A lone phenylalanine stands out in the largely helical site on this target, a bacterial carrier domain-containing protein. Aliphatic side chains accompany it, along with several polar and charged ones. The binder was a 94-residue minibinder.

Target sequence: MGQRLEELMAGLFNVERSAITDSFSMKDTAAWDSLKHMELILSVEQTFDIDLTFEEIVAMQSVHDIRRILRGKGVNGEYGSGG

Starting binder sequence: SEEEEKEKVIKRLVKEIDALIEKRFRKSKKKSEESDYVLKQQIKILENNEEIQEKIYEAYLILKKEGLSEKDIQKILVTYALILIVRYIRKELQ

Co-folded model of the target and the binder:
Amino acid sequence: MGQRLEELMAGLFNVERSAITDSFSMKDTAAWDSLKHMELILSVEQTFDIDLTFEEIVAMQSVHDIRRILRGKGVNGEYGSGG
Amino acid sequence: SEEEEKEKVIKRLVKEIDALIEKRFRKSKKKSEESDYVLKQQIKILENNEEIQEKIYEAYLILKKEGLSEKDIQKILVTYALILIVRYIRKELQ
């Protein structure tokens, strides 16, 4: 589950997958500018076959945020029914 | 008026996107005149597409109401505008 996101982001940012932790954030990553954010959003939509709202686009500021939003849209909903 | 405010928001956004793209491609200078043409056409979409401009203005108003600085608003609008443009192009090429 998170392995697809980690692989996607590692490729986008040219870093090792191990660098893509929950704390990986736009605030702490200079390479994560407006163009990169656009690339990330479009890549996430394509990879997970979803449509992101304006509010979701703005809220995706860290790996933690991205995982939370994807979970809420049902991407990881299979075992989350217990929540 | 709201129309005048929308026009100002869009004009500022166009200038910022154009500058950002120019800076990015100055760095990777190749023979990519075709890429420059495609990118400039994308900016023209922003300048001329009312539906996209309305969505951007609605986003602007939401962010302004939330109290974000003009600088932070501009960064968010750049990302959103580029996403809207790409979505539009994908639809047109269908």

Every structure and binding verdict here came from computation, not experiment.

At the start, the binder's fourth helix lay across target Ser34, Met38, Leu42 and Phe54, with Arg87 forming a salt bridge to target Glu45. Its first helix met target Leu35, and its third also reached Phe54. Each round placed mutations in the best binder so far, called the parent.

## Round 1

Ala59Gln/Lys75Gly/Leu82Phe was predicted to weaken binding greatly. In the parent, Ala59 rested on target Phe54, Lys75 made a backbone hydrogen bond with target Ser34, and Leu82 lay against target Met38. The variant could not be placed reliably, so its contacts were unknown. Larger side chains may have crowded the interface, or glycine may have loosened the fourth helix.

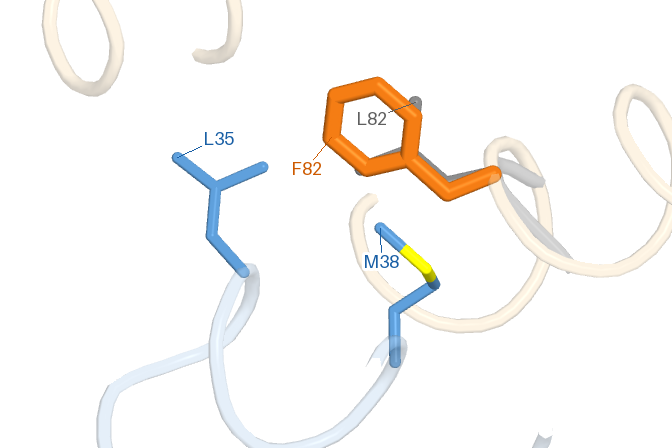
Leu82Phe is shown near target Leu35 and Met38, with the old side chain gray, the new one orange and target residues blue. In every panel, a dashed line is a polar contact in that particular model; the description keeps to bonds found in a majority of the models.

## Round 2

There was reason to expect that Leu20Val/Leu82Ala made binding much weaker. Val20, in the first helix, lost leucine's contact with target Leu35, although Ala82 still touched target Met38. Binder Lys75 and Val78 also let go of target Ser34, and Ile76 of target Val58. Trimming both leucines probably left the helices less well seated.

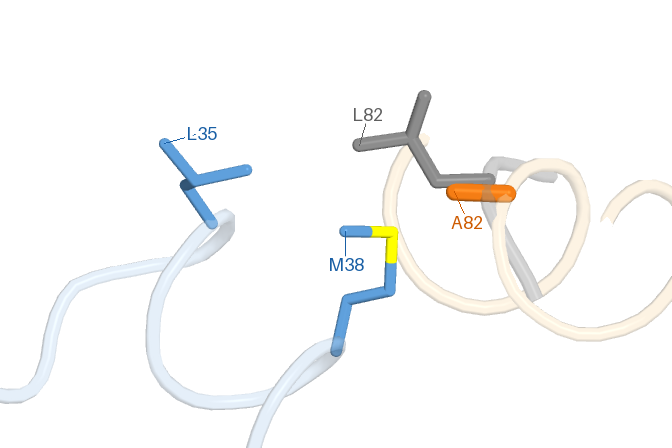
Leu82Ala is shown beside target Leu35 and Met38.

## Round 3

The prediction for Val78Ser/Thr79His/Ile83Phe, all in the fourth helix, was unfavorable. Ser78 lost valine's contact with target Ser34. His79 still hydrogen-bonded to Ser34, but lay against it and Leu35, whereas threonine had covered target His37 and Met38. Phe83 kept isoleucine's hydrophobic partners and reached target Glu45. Contacts shifted elsewhere too, suggesting that the rings displaced the helix.

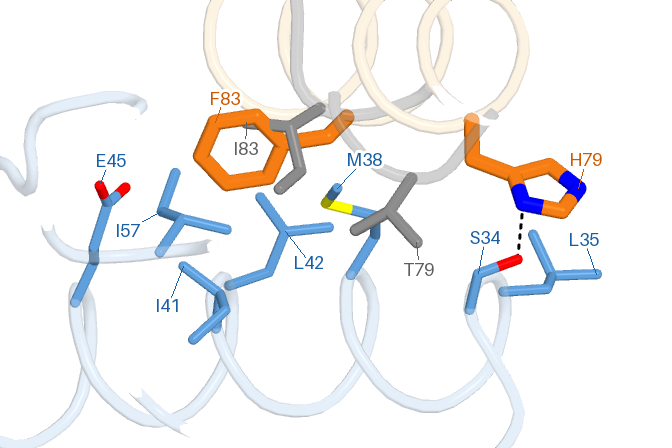
Ile83Phe and Thr79His are shown among target Ser34, Leu35, Met38, Ile41, Leu42, Glu45 and Ile57.

## Round 4

The short version for Arg24Trp/Leu63Val was likely worse binding. Trp24 retained contact with target Leu35 and removed a positive charge near target Lys36. Val63, in the third helix, still met target Phe54, which binder Ile62 now joined. These contacts did not explain the decline.

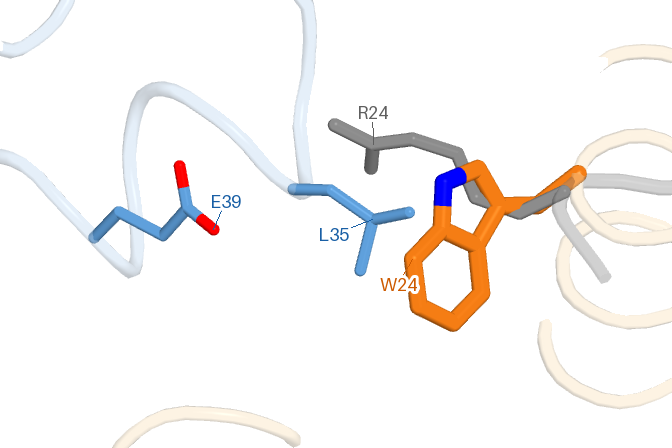
Arg24Trp is shown with target Leu35 and Glu39.

## Round 5

When Ala59Gly/Ile62Lys was introduced into the parent, predicted binding improved. Both positions lay in the third helix. Gly59 gave up most of alanine's contact with target Phe54. Ile62 had only grazed that ring, but Lys62 lay against it and formed a salt bridge with target Glu55. Lysine plausibly suited this spot by offering a hydrocarbon stem to the ring and a positive tip to the acid, though its effect was not separated from glycine's. This variant became the parent.

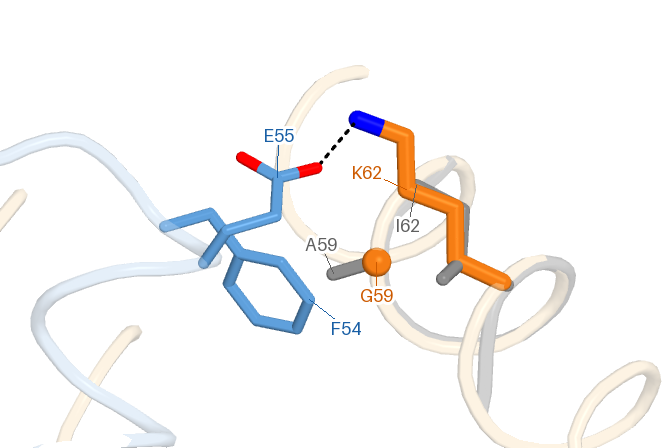
Ile62Lys and Ala59Gly are shown beside target Phe54 and Glu55.

## Round 6

Leu20Met/Arg87Leu weakened binding in the model. Met20 did not maintain contact with target Leu35. Leu87 settled against target Leu42, but could replace neither arginine's salt bridge to target Glu45 nor its hydrogen bond to the backbone of target Leu52. Binder Lys62 also slipped off Phe54. The new hydrophobic contact apparently failed to repay these losses.

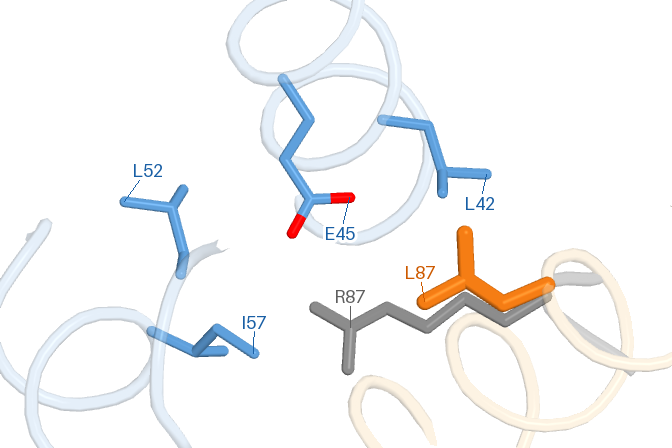
Arg87Leu is shown with target Leu42, Glu45, Leu52 and Ile57.

## Round 7

There was reason to expect weaker binding from Ile76Ala/Tyr80Val. In the parent, these fourth-helix residues shared target Phe54, with Ile76 also covering Val58 and Tyr80 covering Ile57. Ala76 merely brushed Val58, and Val80 kept only Phe54. The shorter side chains probably left this hydrophobic patch underfilled.

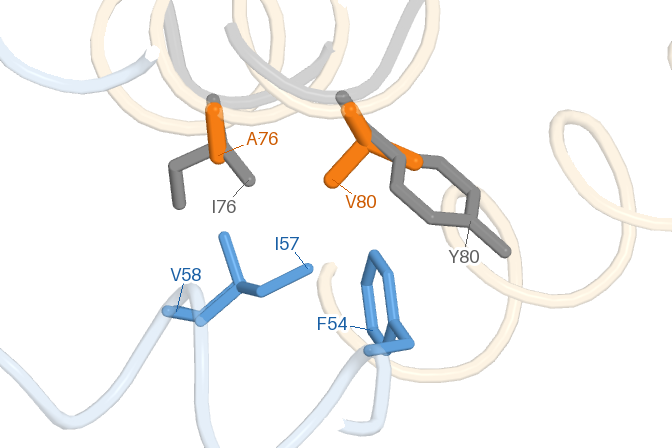
Tyr80Val and Ile76Ala are shown facing target Phe54, Ile57 and Val58.

## Round 8

For Tyr80Phe/Ile83Leu/Arg90Lys, the computed effect was strongly unfavorable. Phe80 held target Phe54 but lost Ile57. Leu83 touched the same target residues as isoleucine: Met38, Ile41, Leu42 and Ile57. Lys90, further along the fourth helix, lost the packing and hydrogen bond that arginine had made with target Gln46. Conservative mutations were thus costly together, perhaps because shape and reach mattered as much as chemical class.

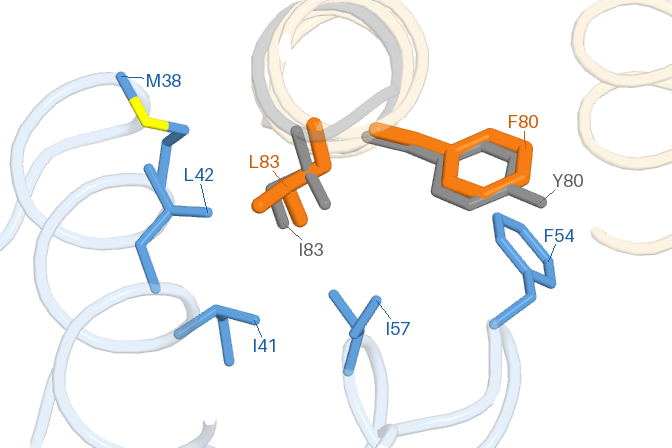
Ile83Leu and Tyr80Phe are shown against target Met38, Ile41, Leu42, Phe54 and Ile57.

## Round 9

In short, Leu63Ile/Val78His/Arg87Met likely meant far worse binding. Ile63 and His78 preserved contact with target Phe54 and Ser34, respectively. Met87 only skimmed target Leu42 and Glu45, without arginine's salt bridge or its hydrogen bond to Leu52. Binder Thr79 also lost its hydrogen bond to the Ser34 backbone, and Tyr80 left Ile57. Losing polar anchors at both ends of the site offered a plausible explanation.

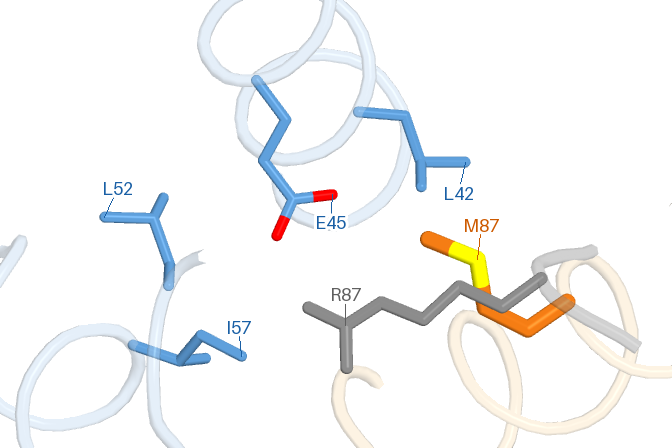
Arg87Met is shown with target Leu42, Glu45, Leu52 and Ile57.

## Round 10

With Leu20Arg/Ile21Val/Ile83Val in the parent, modelled binding improved. Arg20 only brushed target Ser34 and Leu35, while Val21, unlike the isoleucine before it, settled against Leu35. Val83 kept target Met38, Ile41 and Leu42 but released Ile57. In this design, binder Arg24 also formed salt bridges with target Asp33 and Glu39. Smaller side chains may have let the helices sit more favorably, but no mutation could be credited alone. All three were carried forward.

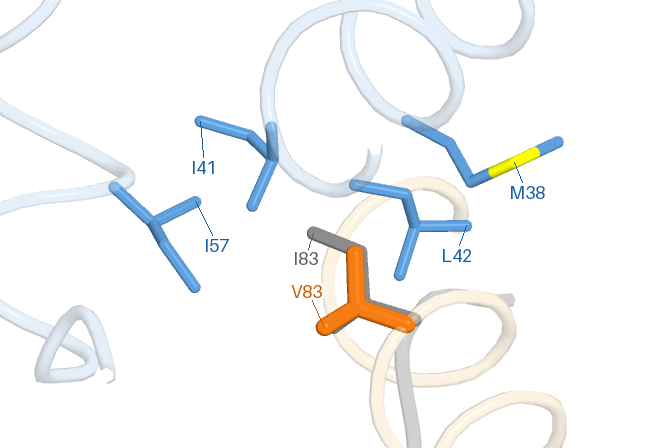
Ile83Val is shown among target Met38, Ile41, Leu42 and Ile57.

## Round 11

Lys62Glu/Val78Ala/Leu82Gln was predicted to weaken binding sharply. Glu62 still lay on target Phe54, but put a negative charge beside target Glu55, presumably turning attraction into repulsion. Ala78 lost target Ser34, and Gln82 set a polar amide against hydrophobic Met38. Binder Arg87 gained a salt bridge with target Asp51, but Val21 and Arg24 left Leu35, and Arg24 lost Asp33.

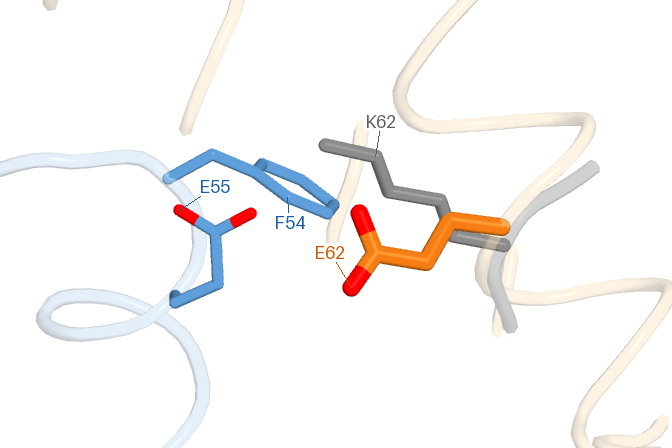
Lys62Glu is shown beside target Phe54 and Glu55.

## Round 12

There was reason to expect that Glu2Leu/Glu16Ala/Ser28Glu made binding neither appreciably stronger nor weaker. None of these first-helix positions had a stable target contact before or after, which probably explained the tolerance. Binder Arg24 lost its salt bridge to target Asp33, suggesting that this pairing was dispensable. The parent was retained.

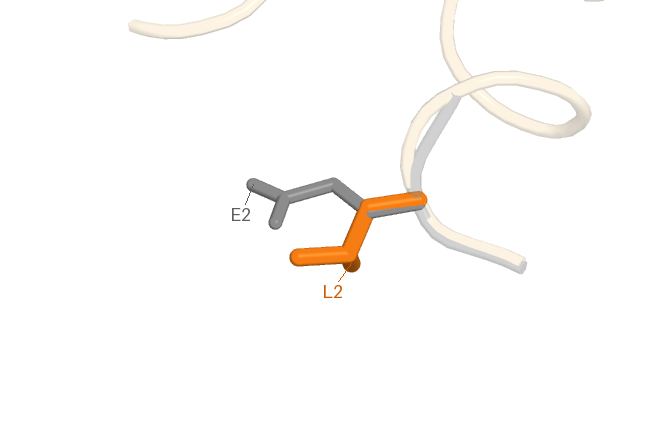
Glu2Leu is shown with no target residue near enough to draw.

## Round 13

The forecast for Arg20Lys/Arg24Leu/Arg87Met was highly unfavorable. No trustworthy bound arrangement emerged. In the parent, Arg20 had made only glancing contacts, but Arg24 had paired with target Asp33 and Glu39, and Arg87 with Glu45. Leucine and methionine cannot form salt bridges, so the binder probably lost charged anchors on both its first and fourth helices.

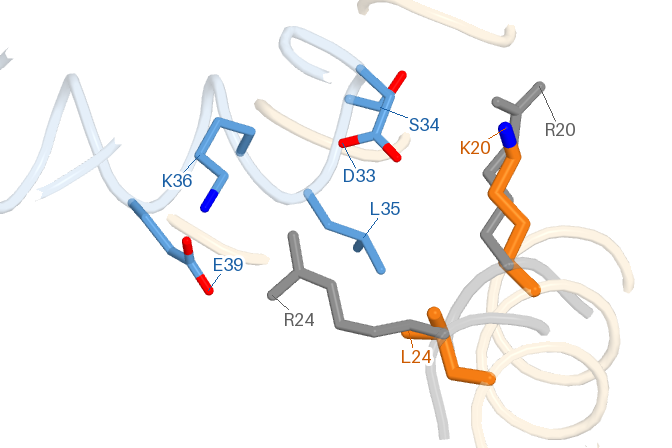
Arg24Leu and Arg20Lys, laid onto the parent's pose, are shown near target Asp33, Ser34, Leu35, Lys36 and Glu39.

## Round 14

Put briefly, Arg20Trp/Tyr80Ile likely gave much worse binding. Trp20 pressed on target Leu35, and Ile80 kept tyrosine's partners, target Phe54 and Ile57. The losses fell on their neighbors: binder Val21 left Leu35, Arg24 lost Asp33, and Ile76 left Phe54. The new shapes may have disturbed the surrounding fit.

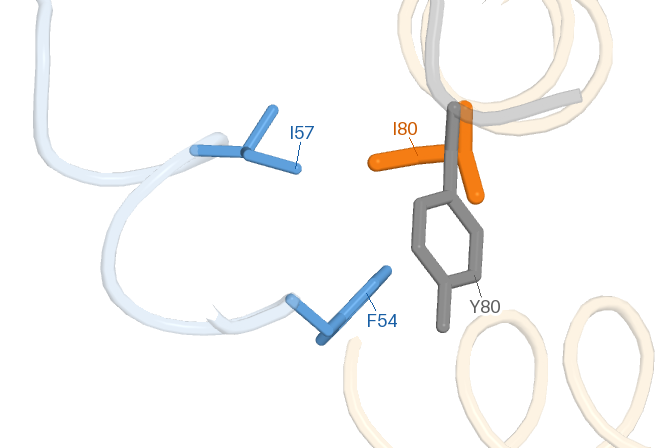
Tyr80Ile is shown against target Phe54 and Ile57.

## Round 15

When Arg24Tyr/Arg90Asn entered the parent, predicted binding declined. Tyr24 kept target Leu35 and removed the like charge near Lys36, but forfeited the salt bridges to Asp33 and Glu39. Asn90 lost arginine's faint contacts with target Leu42 and Gln46. As in round 4, a variant with an aromatic residue at 24 fell short, suggesting that covering Leu35 was only part of arginine's role.

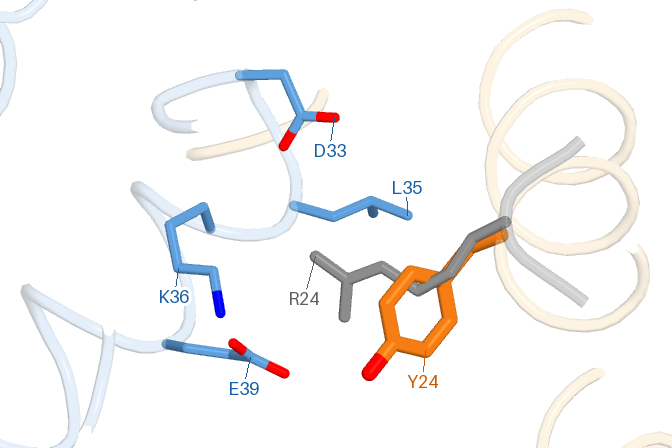
Arg24Tyr is shown with target Asp33, Leu35, Lys36 and Glu39.

## Round 16

Val21Ile/Lys75Ile/Val83Leu greatly weakened computed binding. The variant had no dependable placement on the target. The mutations enlarged the valines facing target Leu35 and the Met38, Ile41 and Leu42 patch, and replaced the lysine beside Ser34. Ile21 had been tolerated in earlier parents, whereas Leu83 and a replacement of Lys75 had each appeared in another poor variant, making them the likelier causes.

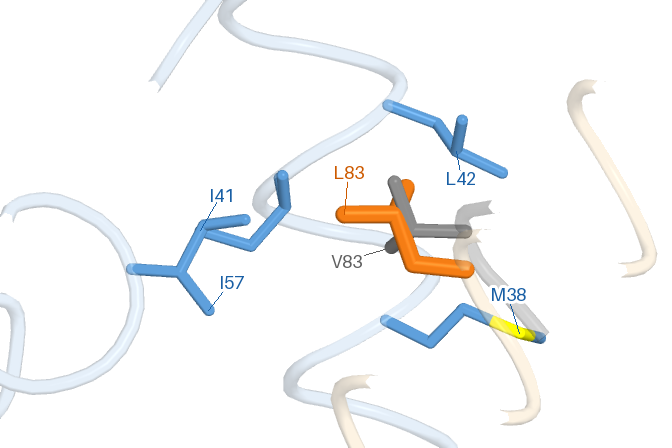
Val83Leu is shown with target Met38, Ile41, Leu42 and Ile57.

## Round 17

There was reason to expect that Val86Ala/Arg90Pro made binding weaker. Ala86 still touched target Leu42, though with a smaller side chain, and Pro90 lost arginine's light contacts with Leu42 and Gln46. Proline lacks the backbone amide hydrogen that helices use, so it may also have distorted the end of the fourth helix.

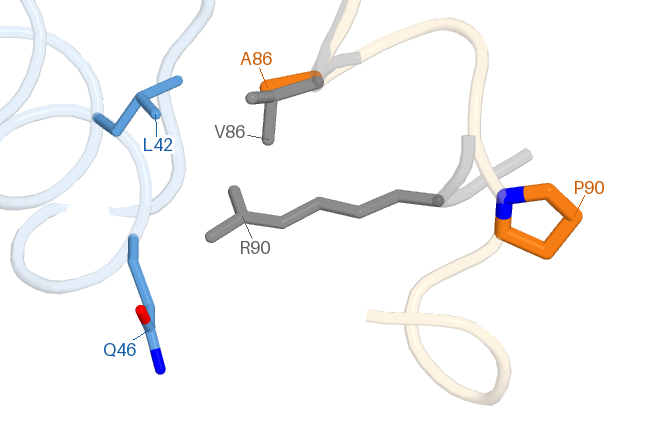
Val86Ala and Arg90Pro are shown near target Leu42 and Gln46.

## The resulting design

The best design came from round 10 and carried Leu20Arg/Ile21Val/Ala59Gly/Ile62Lys/Ile83Val. It was predicted to bind better than the start, with a confidently modelled interface.

Final binder sequence: SEEEEKEKVIKRLVKEIDARVEKRFRKSKKKSEESDYVLKQQIKILENNEEIQEKIYEGYLKLKKEGLSEKDIQKILVTYALVLIVRYIRKELQ

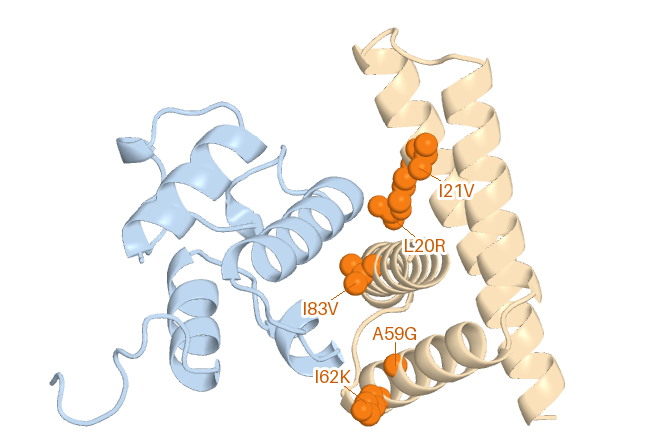
The whole complex shows the target in pale blue and the binder in pale orange, with side chains changed from the start as orange spheres.

## What the target wants

The predictions favored a hydrophobic core carried by the binder's fourth helix. Ile76 and Tyr80 covered target Phe54, Ile57 and Val58, supported by Leu63 from the third helix. Leu82, Val83 and Val86 covered target Met38, Ile41 and Leu42. Compact, beta-branched side chains appeared to suit position 83, where variants with leucine or phenylalanine fared worse. At the other end, Lys75, Val78 and Thr79 held target Ser34 through packing and backbone hydrogen bonds, and Val21 met Leu35.

Around this core, the predictions favored long, positive side chains facing the target's acids: Arg24 by Asp33 and Glu39, Lys62 by Glu55, and Arg87 by Glu45. They disfavored neutral replacements for those arginines, an acid at 62, trimming at 76, 80 or 82, and proline at 90. Because mutations always came in groups, these preferences remain inferences about individual positions.